Side-chain substitutions in a minibinder against a HIT family protein

The starting design was a 67-residue minibinder with an acidic N-terminal loop and two helices, set against a HIT family protein from Gammaproteobacteria. All structures and outcomes described here were predicted by a model, not measured in experiments.

Target sequence: MDCVFCQIGQGRAPAARVFEDEHCCAFMDIHPLGRGHVLVIPKTHVVQITELSDPVSNHLFSVARNILKAQRVVGWGVDGTNLLINDGKAANQTLPHTHIHVIPREKGDSLKSAGRLLLHVTGLFGPKTRPHILQEQAEALRNALETPSG

Starting design: DDEMDEIDEDEDSEFTLFLYMLYQLDKQIKKFARLIKEGASKEEIEDTLMKVILLAIFSYIMYKHNQ

In silico complex, binder last:
């Protein structure tokens, strides 16, 4: 049980949690590539997305989509979002537990986004967001998820 | 120093990212010099030099954009 994402999904490691159900968990990324960056993981430990059953894979995407909607309710990524899976070593997967990135983008952020990505892919990672900020962001997203759209 | 590893949400700006890249550039330059002195592997030396070059280029670009 050395996988930090497994421990987060089991409630055994701290995280700024946004959503959780029987099959998946969503929480704030501590080295965000954009303000409000969320990671969505299955609780089952698989390395690549192709190892999940179709129902779990479909559910994971549905959760990611709902997180994206919640981000826009909060006012993040209204003009765009990157939804990414780095699946496999060649795609820069560095943690062997499959996860979906939900990355809010802002108008005019191309240089800042490229800089954060450079830091990420070189293994230097950008600065950490302070824990209380992550918790505030997670609370805002939880509240947006609890408000029915429509 | 180590306090540059964390930022407030309100300090999430291009200028703050620029300063952070300068911090990382300094660390990688010092690492590069140390690896040379210690006779580290070619792979380690070249990897660190690549990071120095990329950080320097990107820091310059960000500096010009913030003028």

The binder's helices lay across a target helix bearing Leu111, Gly115, Leu118 and Leu119, and the following loop from Leu124 to Pro127. The binder's own loop paired backbone to backbone with the target's Lys128 and Arg130 and formed salt bridges with its Arg35 and Arg116. Each step made substitutions in the binder and was compared with the parent sequence, meaning the best design up to that point.

Step 1 made S13W, which was inferior by the score and was dropped. Ser13, in the binder's loop, had only grazed the target's Lys112. With tryptophan there, the model could not place the binder reliably. So little contact was at stake that the bulky ring may instead have disturbed the loop's shape.

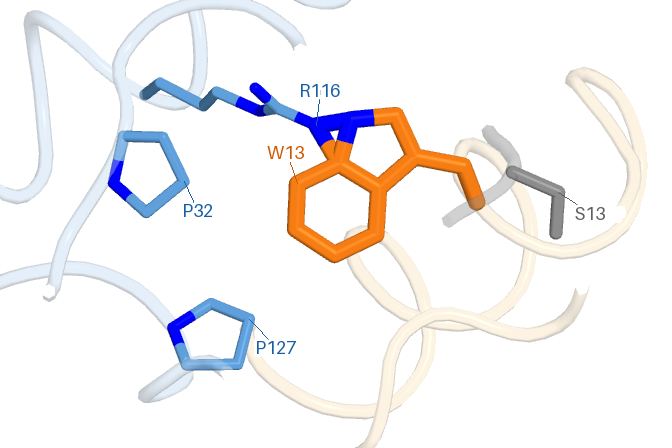
S13W near the target's Pro32, Arg116 and Pro127, with the old side chain gray, the new one orange and target residues blue. Only one of the repeated predictions is pictured each time, with dashes for its possible hydrogen bonds; the text counts only contacts that most of the models share.

Step 2 combined E6Y, E9P and F58Y, and the result was superior by the score, becoming the parent sequence. In the binder's loop, Tyr6 extended its position's packing from the target's Lys128 to Thr129 and Arg130. Pro9 still rested on the target's Arg35 and Ile133 but gave up glutamate's salt bridge to Arg35 and hydrogen bond to Gln137. On the binder's second helix, Tyr58 kept most of phenylalanine's packing and added a hydrogen bond to the backbone of the target's Leu111. Any of these changes could have contributed.

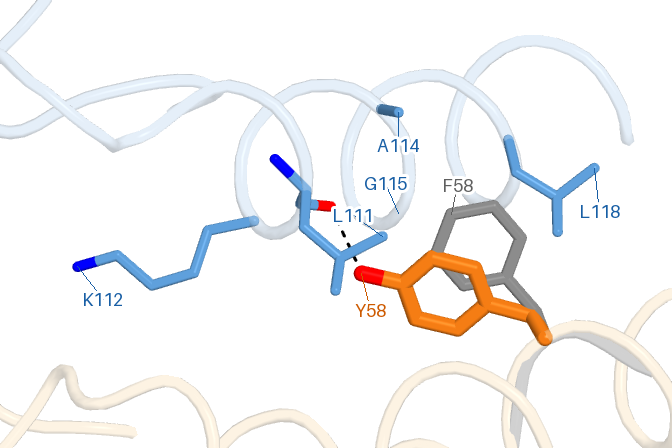
F58Y beside the target's Leu111, Lys112, Ala114, Gly115 and Leu118.

In step 3, D5K, D12Q and L17E together proved inferior and were discarded. Lys5 kept its backbone hydrogen bond but brought a positive charge close to the target's Lys128. Gln12 lost aspartate's salt bridge to the target's Arg116, while Glu17, on the binder's first helix, formed one in place of leucine's packing there. Charge repulsion and lost packing may have outweighed the new pairing.

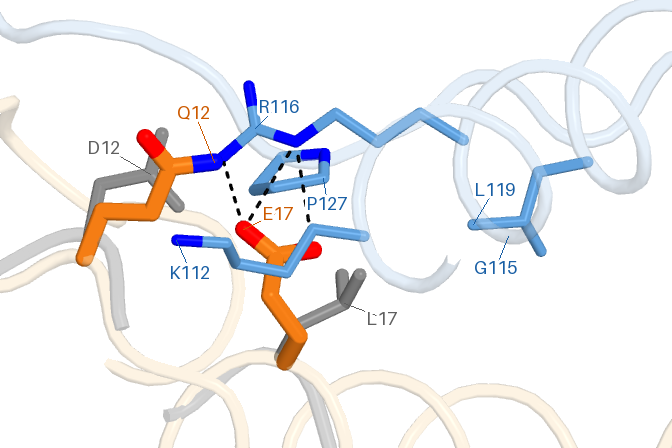
L17E and D12Q with the target's Lys112, Gly115, Arg116, Leu119 and Pro127.

Step 4 tried D12H alone. The score rated it far inferior, and the parent sequence stood. The binder's Asp12 had made a backbone hydrogen bond to the target's Lys112 and a salt bridge to Arg116, whereas the histidine variant had no dependable placement. Losing a negative charge between these basic residues was a plausible cause.

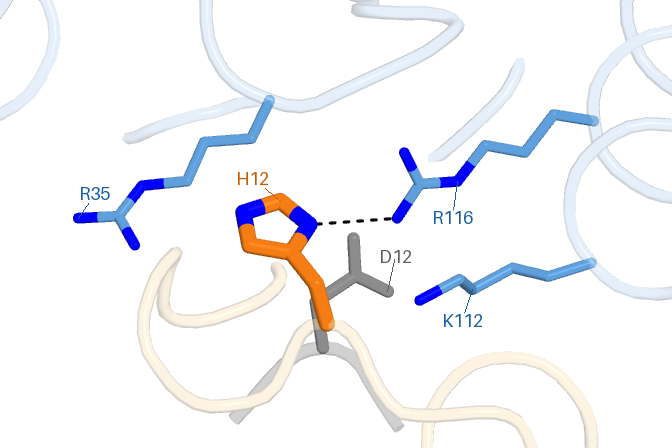
D12H among the target's Arg35, Lys112 and Arg116.

S13T, Y20M and Q28E, in step 5, gave a far inferior design that was set aside. On the binder's first helix, Tyr20 had packed against the target's Leu119, Gly126 and Pro127 and hydrogen-bonded to the Phe125 backbone, while Gln28 had rested on Leu124. Methionine offers neither ring nor hydroxyl, but the variant's position on the target was too uncertain to reveal which change mattered.

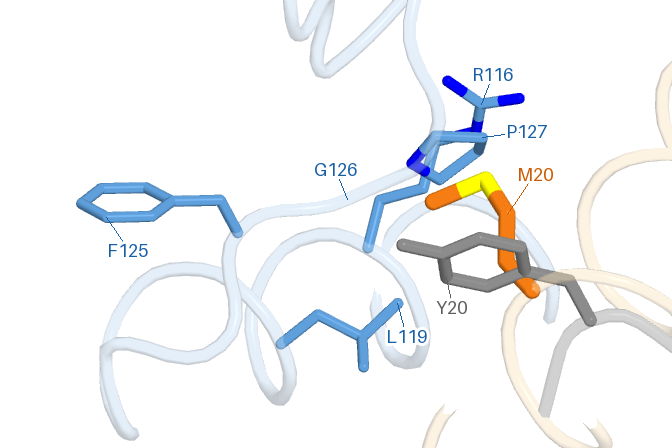
Y20M, laid onto the earlier design's pose, with the target's Arg116, Leu119, Phe125, Gly126 and Pro127.

Step 6 introduced I7Y, Y20F and Q28N, which were far inferior by the score and were not kept. Again no trustworthy arrangement emerged. Phe20 retained the ring without the hydroxyl, Asn28 shortened a side chain that had reached the target's Leu124, and Tyr7 enlarged one that had fitted against its Pro127. The hydroxyl may have mattered, but it was not tested separately.

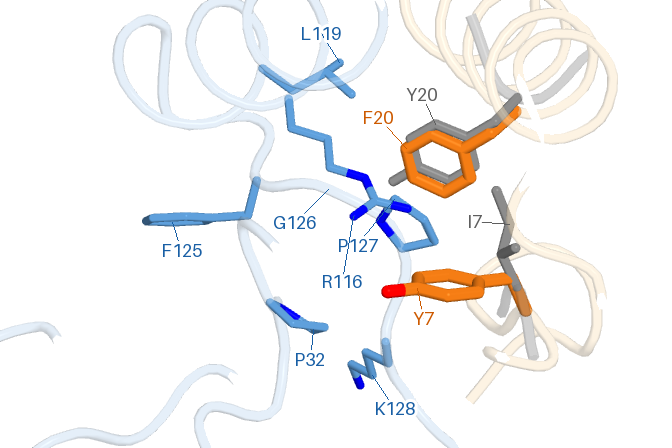
Y20F and I7Y near the target's Arg116, Leu119 and Phe125 through Lys128.

Step 7 isolated D12Q, and this variant was rejected as far inferior. Gln12 kept the backbone hydrogen bond to the target's Lys112 but replaced the salt bridge to Arg116 with a hydrogen bond. The binder's Leu17 also lost contact with that arginine. Together with the histidine result, this suggested that position 12 needed negative charge and that polarity was not enough.

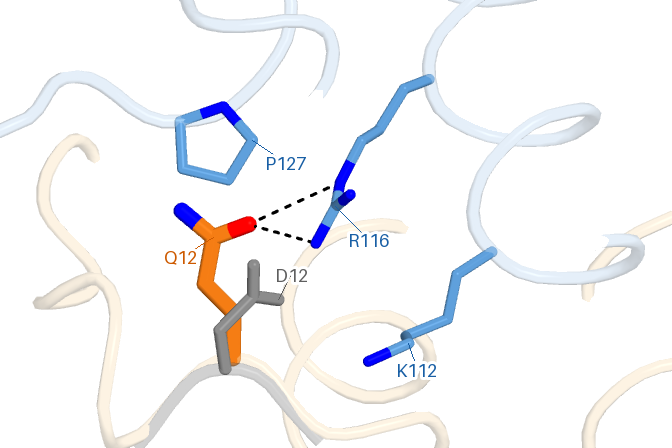
D12Q with the target's Lys112, Arg116 and Pro127.

With E3I, D8H and Y58R, step 8 came out far inferior, leaving the parent sequence in place. The binder's Glu3 and Asp8 had both formed salt bridges with the target's Arg130. The variant, which could not be positioned with confidence, removed both acids and put a positive charge where Tyr58 had covered the target's Leu111, Gly115 and Leu118. Either kind of mismatch could have been costly.

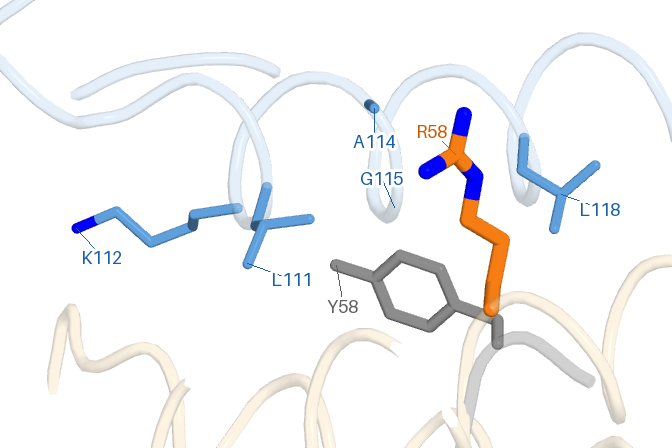
Y58R facing the target's Leu111, Lys112, Ala114, Gly115 and Leu118.

Step 9 made L17F, which was superior by the score and was carried forward. Leucine had packed on the target's Lys112 and Arg116, and phenylalanine also reached Gly115, Leu119 and Pro127. Glycine leaves open space on a helix surface, which the broad ring probably filled better. The gain came even though the binder's Tyr20 lost its hydrogen bond to the target's Phe125.

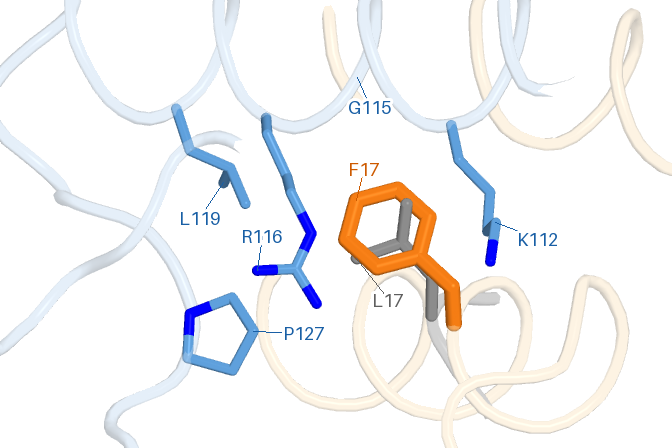
L17F against the target's Lys112, Gly115, Arg116, Leu119 and Pro127.

Step 10 paired D5Q with L54K for an inferior result, and neither was retained. Gln5 kept the backbone pairing with the target's Lys128 and added packing and another hydrogen bond. Lys54, on the binder's second helix, touched the target's Leu118 as leucine had. The contacts alone did not explain the decline, though both substitutions made the binder less negative against a basic site.

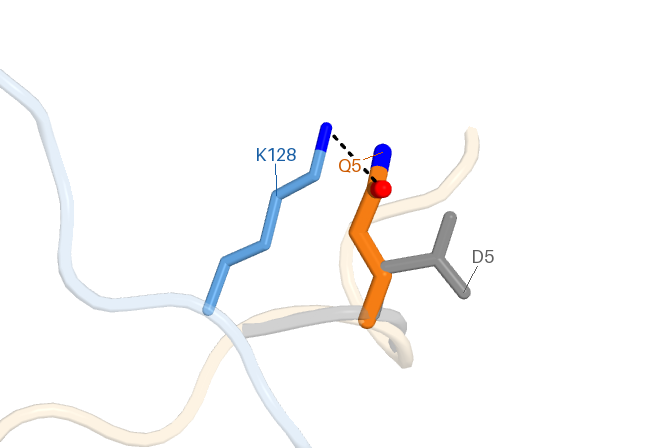
D5Q beside the target's Lys128.

E14D, in step 11, was about level with the parent sequence and was not adopted. At the start of the binder's first helix, Glu14 had packed on the target's Lys112, which the shorter aspartate only brushed. The charge was preserved, and that packing seemed to count for little.

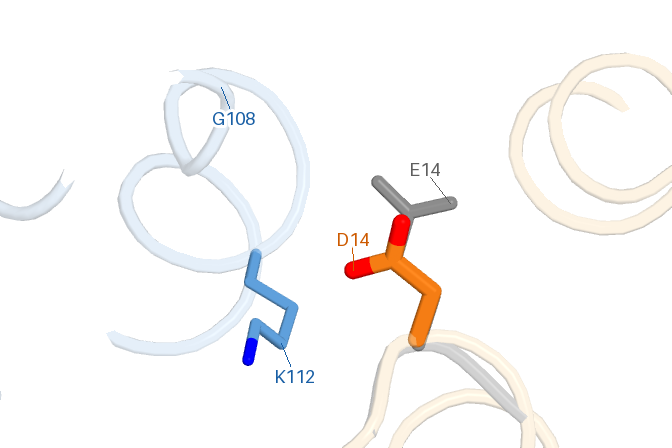
E14D near the target's Gly108 and Lys112.

Step 12 brought in E3P, D12N and F17M, a combination that scored as inferior and was dropped. Pro3 lost the salt bridge to the target's Arg130. Asn12 kept the backbone hydrogen bond to Lys112 but traded salt bridges with Lys112 and Arg116 for a hydrogen bond to the arginine. Met17 retained the ring's contacts except the target's Leu119. The lost charges fitted the earlier pattern, although the effects could not be separated.

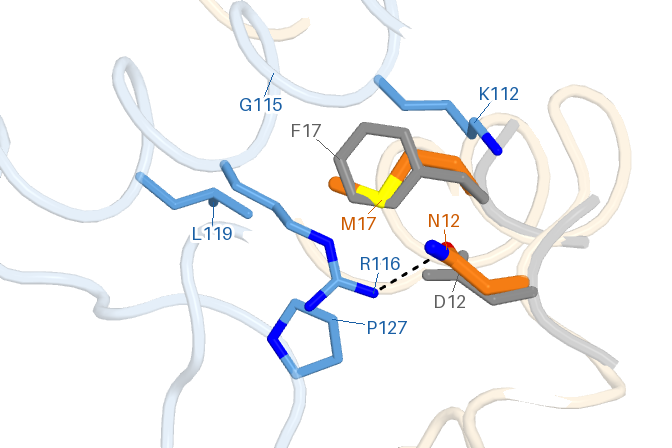
F17M and D12N with the target's Lys112, Gly115, Arg116, Leu119 and Pro127.

Step 13 tested Y6K, which was far inferior, so tyrosine stayed. The binder's Tyr6 had lain along the target's Lys128, Thr129 and Arg130, while the lysine variant found no convincing position. It probably suffered both from losing the ring and from placing a positive charge beside those basic residues.

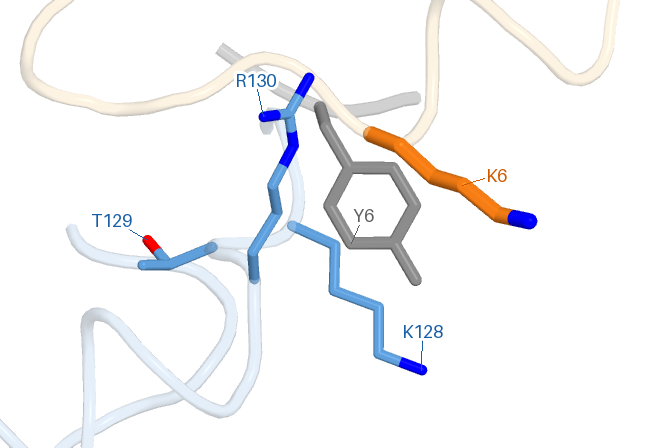
Y6K alongside the target's Lys128, Thr129 and Arg130.

Step 14 restored two starting residues with Y6E and Y58F and added L54A. The design was far inferior by the score and went no further. Glu6 packed only on the target's Arg130, which lost its salt bridges to the binder's Glu3 and Asp8. Phe58 could not hydrogen-bond to the target's Leu111, and Ala54 still touched Leu118 but with less bulk. Since an acid at position 6 also appeared in a poor design, the ring there may have mattered more than charge.

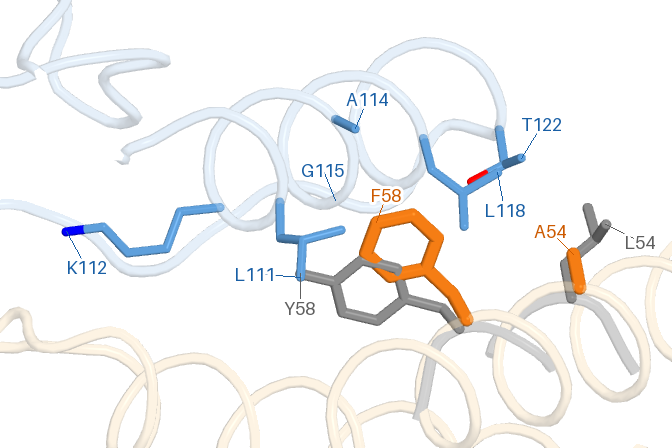
Y58F and L54A with the target's Leu111, Lys112, Ala114, Gly115, Leu118 and Thr122.

In step 15, E14D returned alongside N66L, and the pair was superior, giving a new parent sequence. Asp14 packed on the target's Lys112 as glutamate had, and position 66, near the end of the binder's second helix, made no lasting target contact with either side chain. Because E14D alone had been neutral, the gain pointed to Leu66 or the combination. The contacts did not account for it, though leucine generally suits a helix better than asparagine.

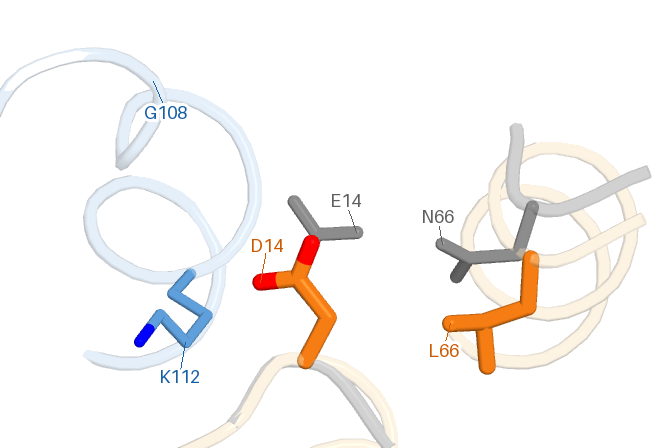
E14D and N66L, with the target's Gly108 and Lys112.

Step 16 made D10E, Q24V and F32Y, and the score judged the design superior, so all three were kept. Glu10 lost aspartate's salt bridge to the target's Arg35, and the binder's Phe17 no longer packed on Leu119. On the binder's first helix, Val24 only skimmed the target's Leu119 and Leu124, as glutamine had, and position 32 still had no consistent target contact. Nothing in these contacts explained the improvement.

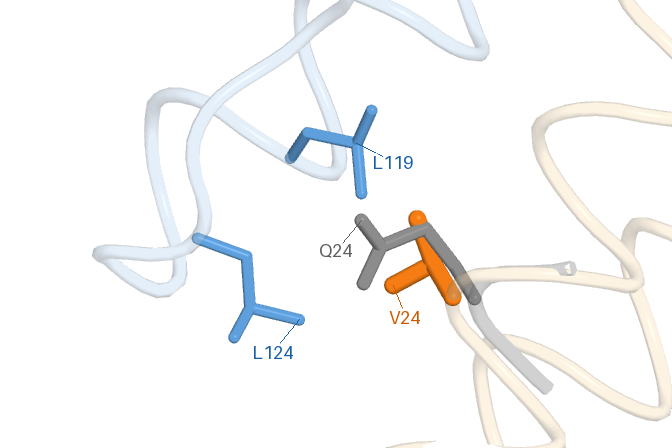
Q24V near the target's Leu119 and Leu124.

D1E, D8L and D12A made up step 17, which was far inferior and was discarded. Each removed a salt bridge to the target, from Lys128, Arg130 and Arg116 respectively. Leu8 packed on the target's Pro127 instead of Ile133, and the binder's Ile7 lost its backbone pairing with Lys128 while Pro9 left Arg35 and Ile133. The loop appeared to have shifted without its aspartate anchors, and new contacts from the binder's Glu10 and Glu11 did not compensate.

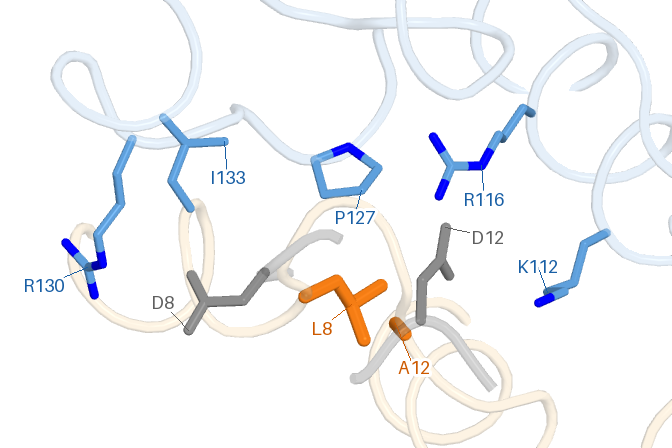
D12A and D8L with the target's Lys112, Arg116, Pro127, Arg130 and Ile133.

Step 18 combined I7D and F17E, with a far inferior outcome that left the parent sequence unchanged. Asp7 and Glu17 formed salt bridges to the target's Arg130 and Arg116, respectively. However, both positions lost their packing on the target's Pro127, position 17 also left Gly115, and the backbone hydrogen bonds from binder positions 5 and 7 to Lys128 disappeared. Extra acids were apparently a poor exchange for nonpolar fit and backbone pairing.

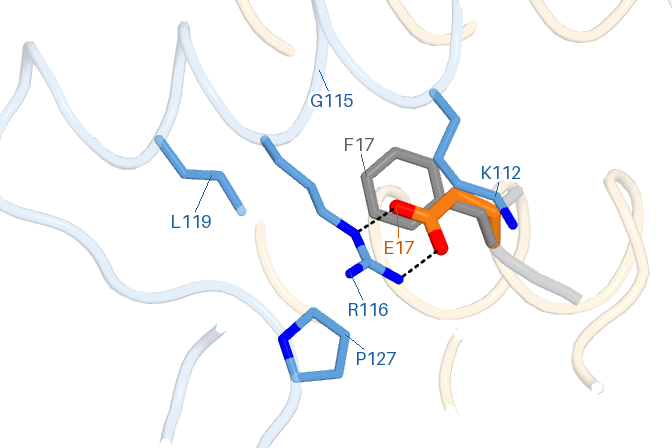
F17E beside the target's Lys112, Gly115, Arg116, Leu119 and Pro127.

The best design overall came from step 16 and carried E6Y, E9P, D10E, E14D, L17F, Q24V, F32Y, F58Y and N66L. It was far superior to the start by the score, and its interface was predicted with confidence.

Final design: DDEMDYIDPEEDSDFTFFLYMLYVLDKQIKKYARLIKEGASKEEIEDTLMKVILLAIYSYIMYKHLQ

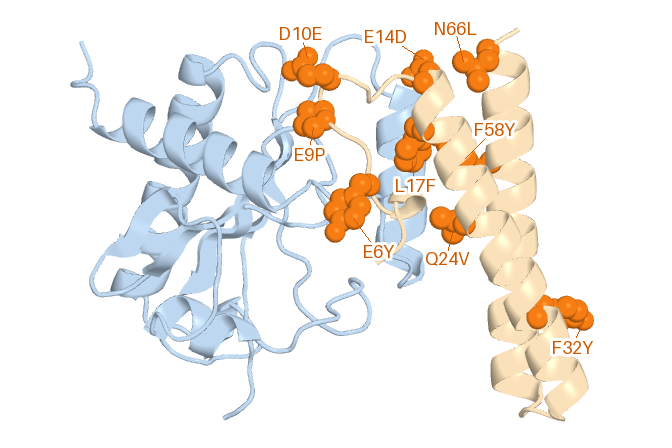
The final complex, with the target pale blue, the binder pale orange and side chains that differ from the start as orange spheres.

The predictions favored a binder that met this target's basic residues with an acidic loop and covered its nonpolar surface with rings and aliphatic side chains. The clearest preferences, each backed by single substitutions, were binder Asp12 paired with the target's Arg116, Phe17 over its Gly115 and Pro127, and Tyr6 along Lys128 to Arg130. The binder's Glu3 and Asp8 also paired with Arg130, while Ile7 packed on Pro127 and, with Asp5, held the backbone of Lys128.

With less direct evidence, the predictions favored binder tyrosines at 20 and 58, which could both pack and hydrogen-bond to exposed target backbone. Around them, the binder's Met21, Leu54, Met62 and His65 covered the target's Leu111, Leu118 and Leu119, and its Gln28 and Lys51 met Leu124. The changes to avoid were neutralizing position 12, adding positive charge near the target's Lys128 and Arg130, putting a bulky ring at 13, and placing charged side chains at the packing positions 7, 17, 54 and 58, although those charges were only tried alongside other substitutions.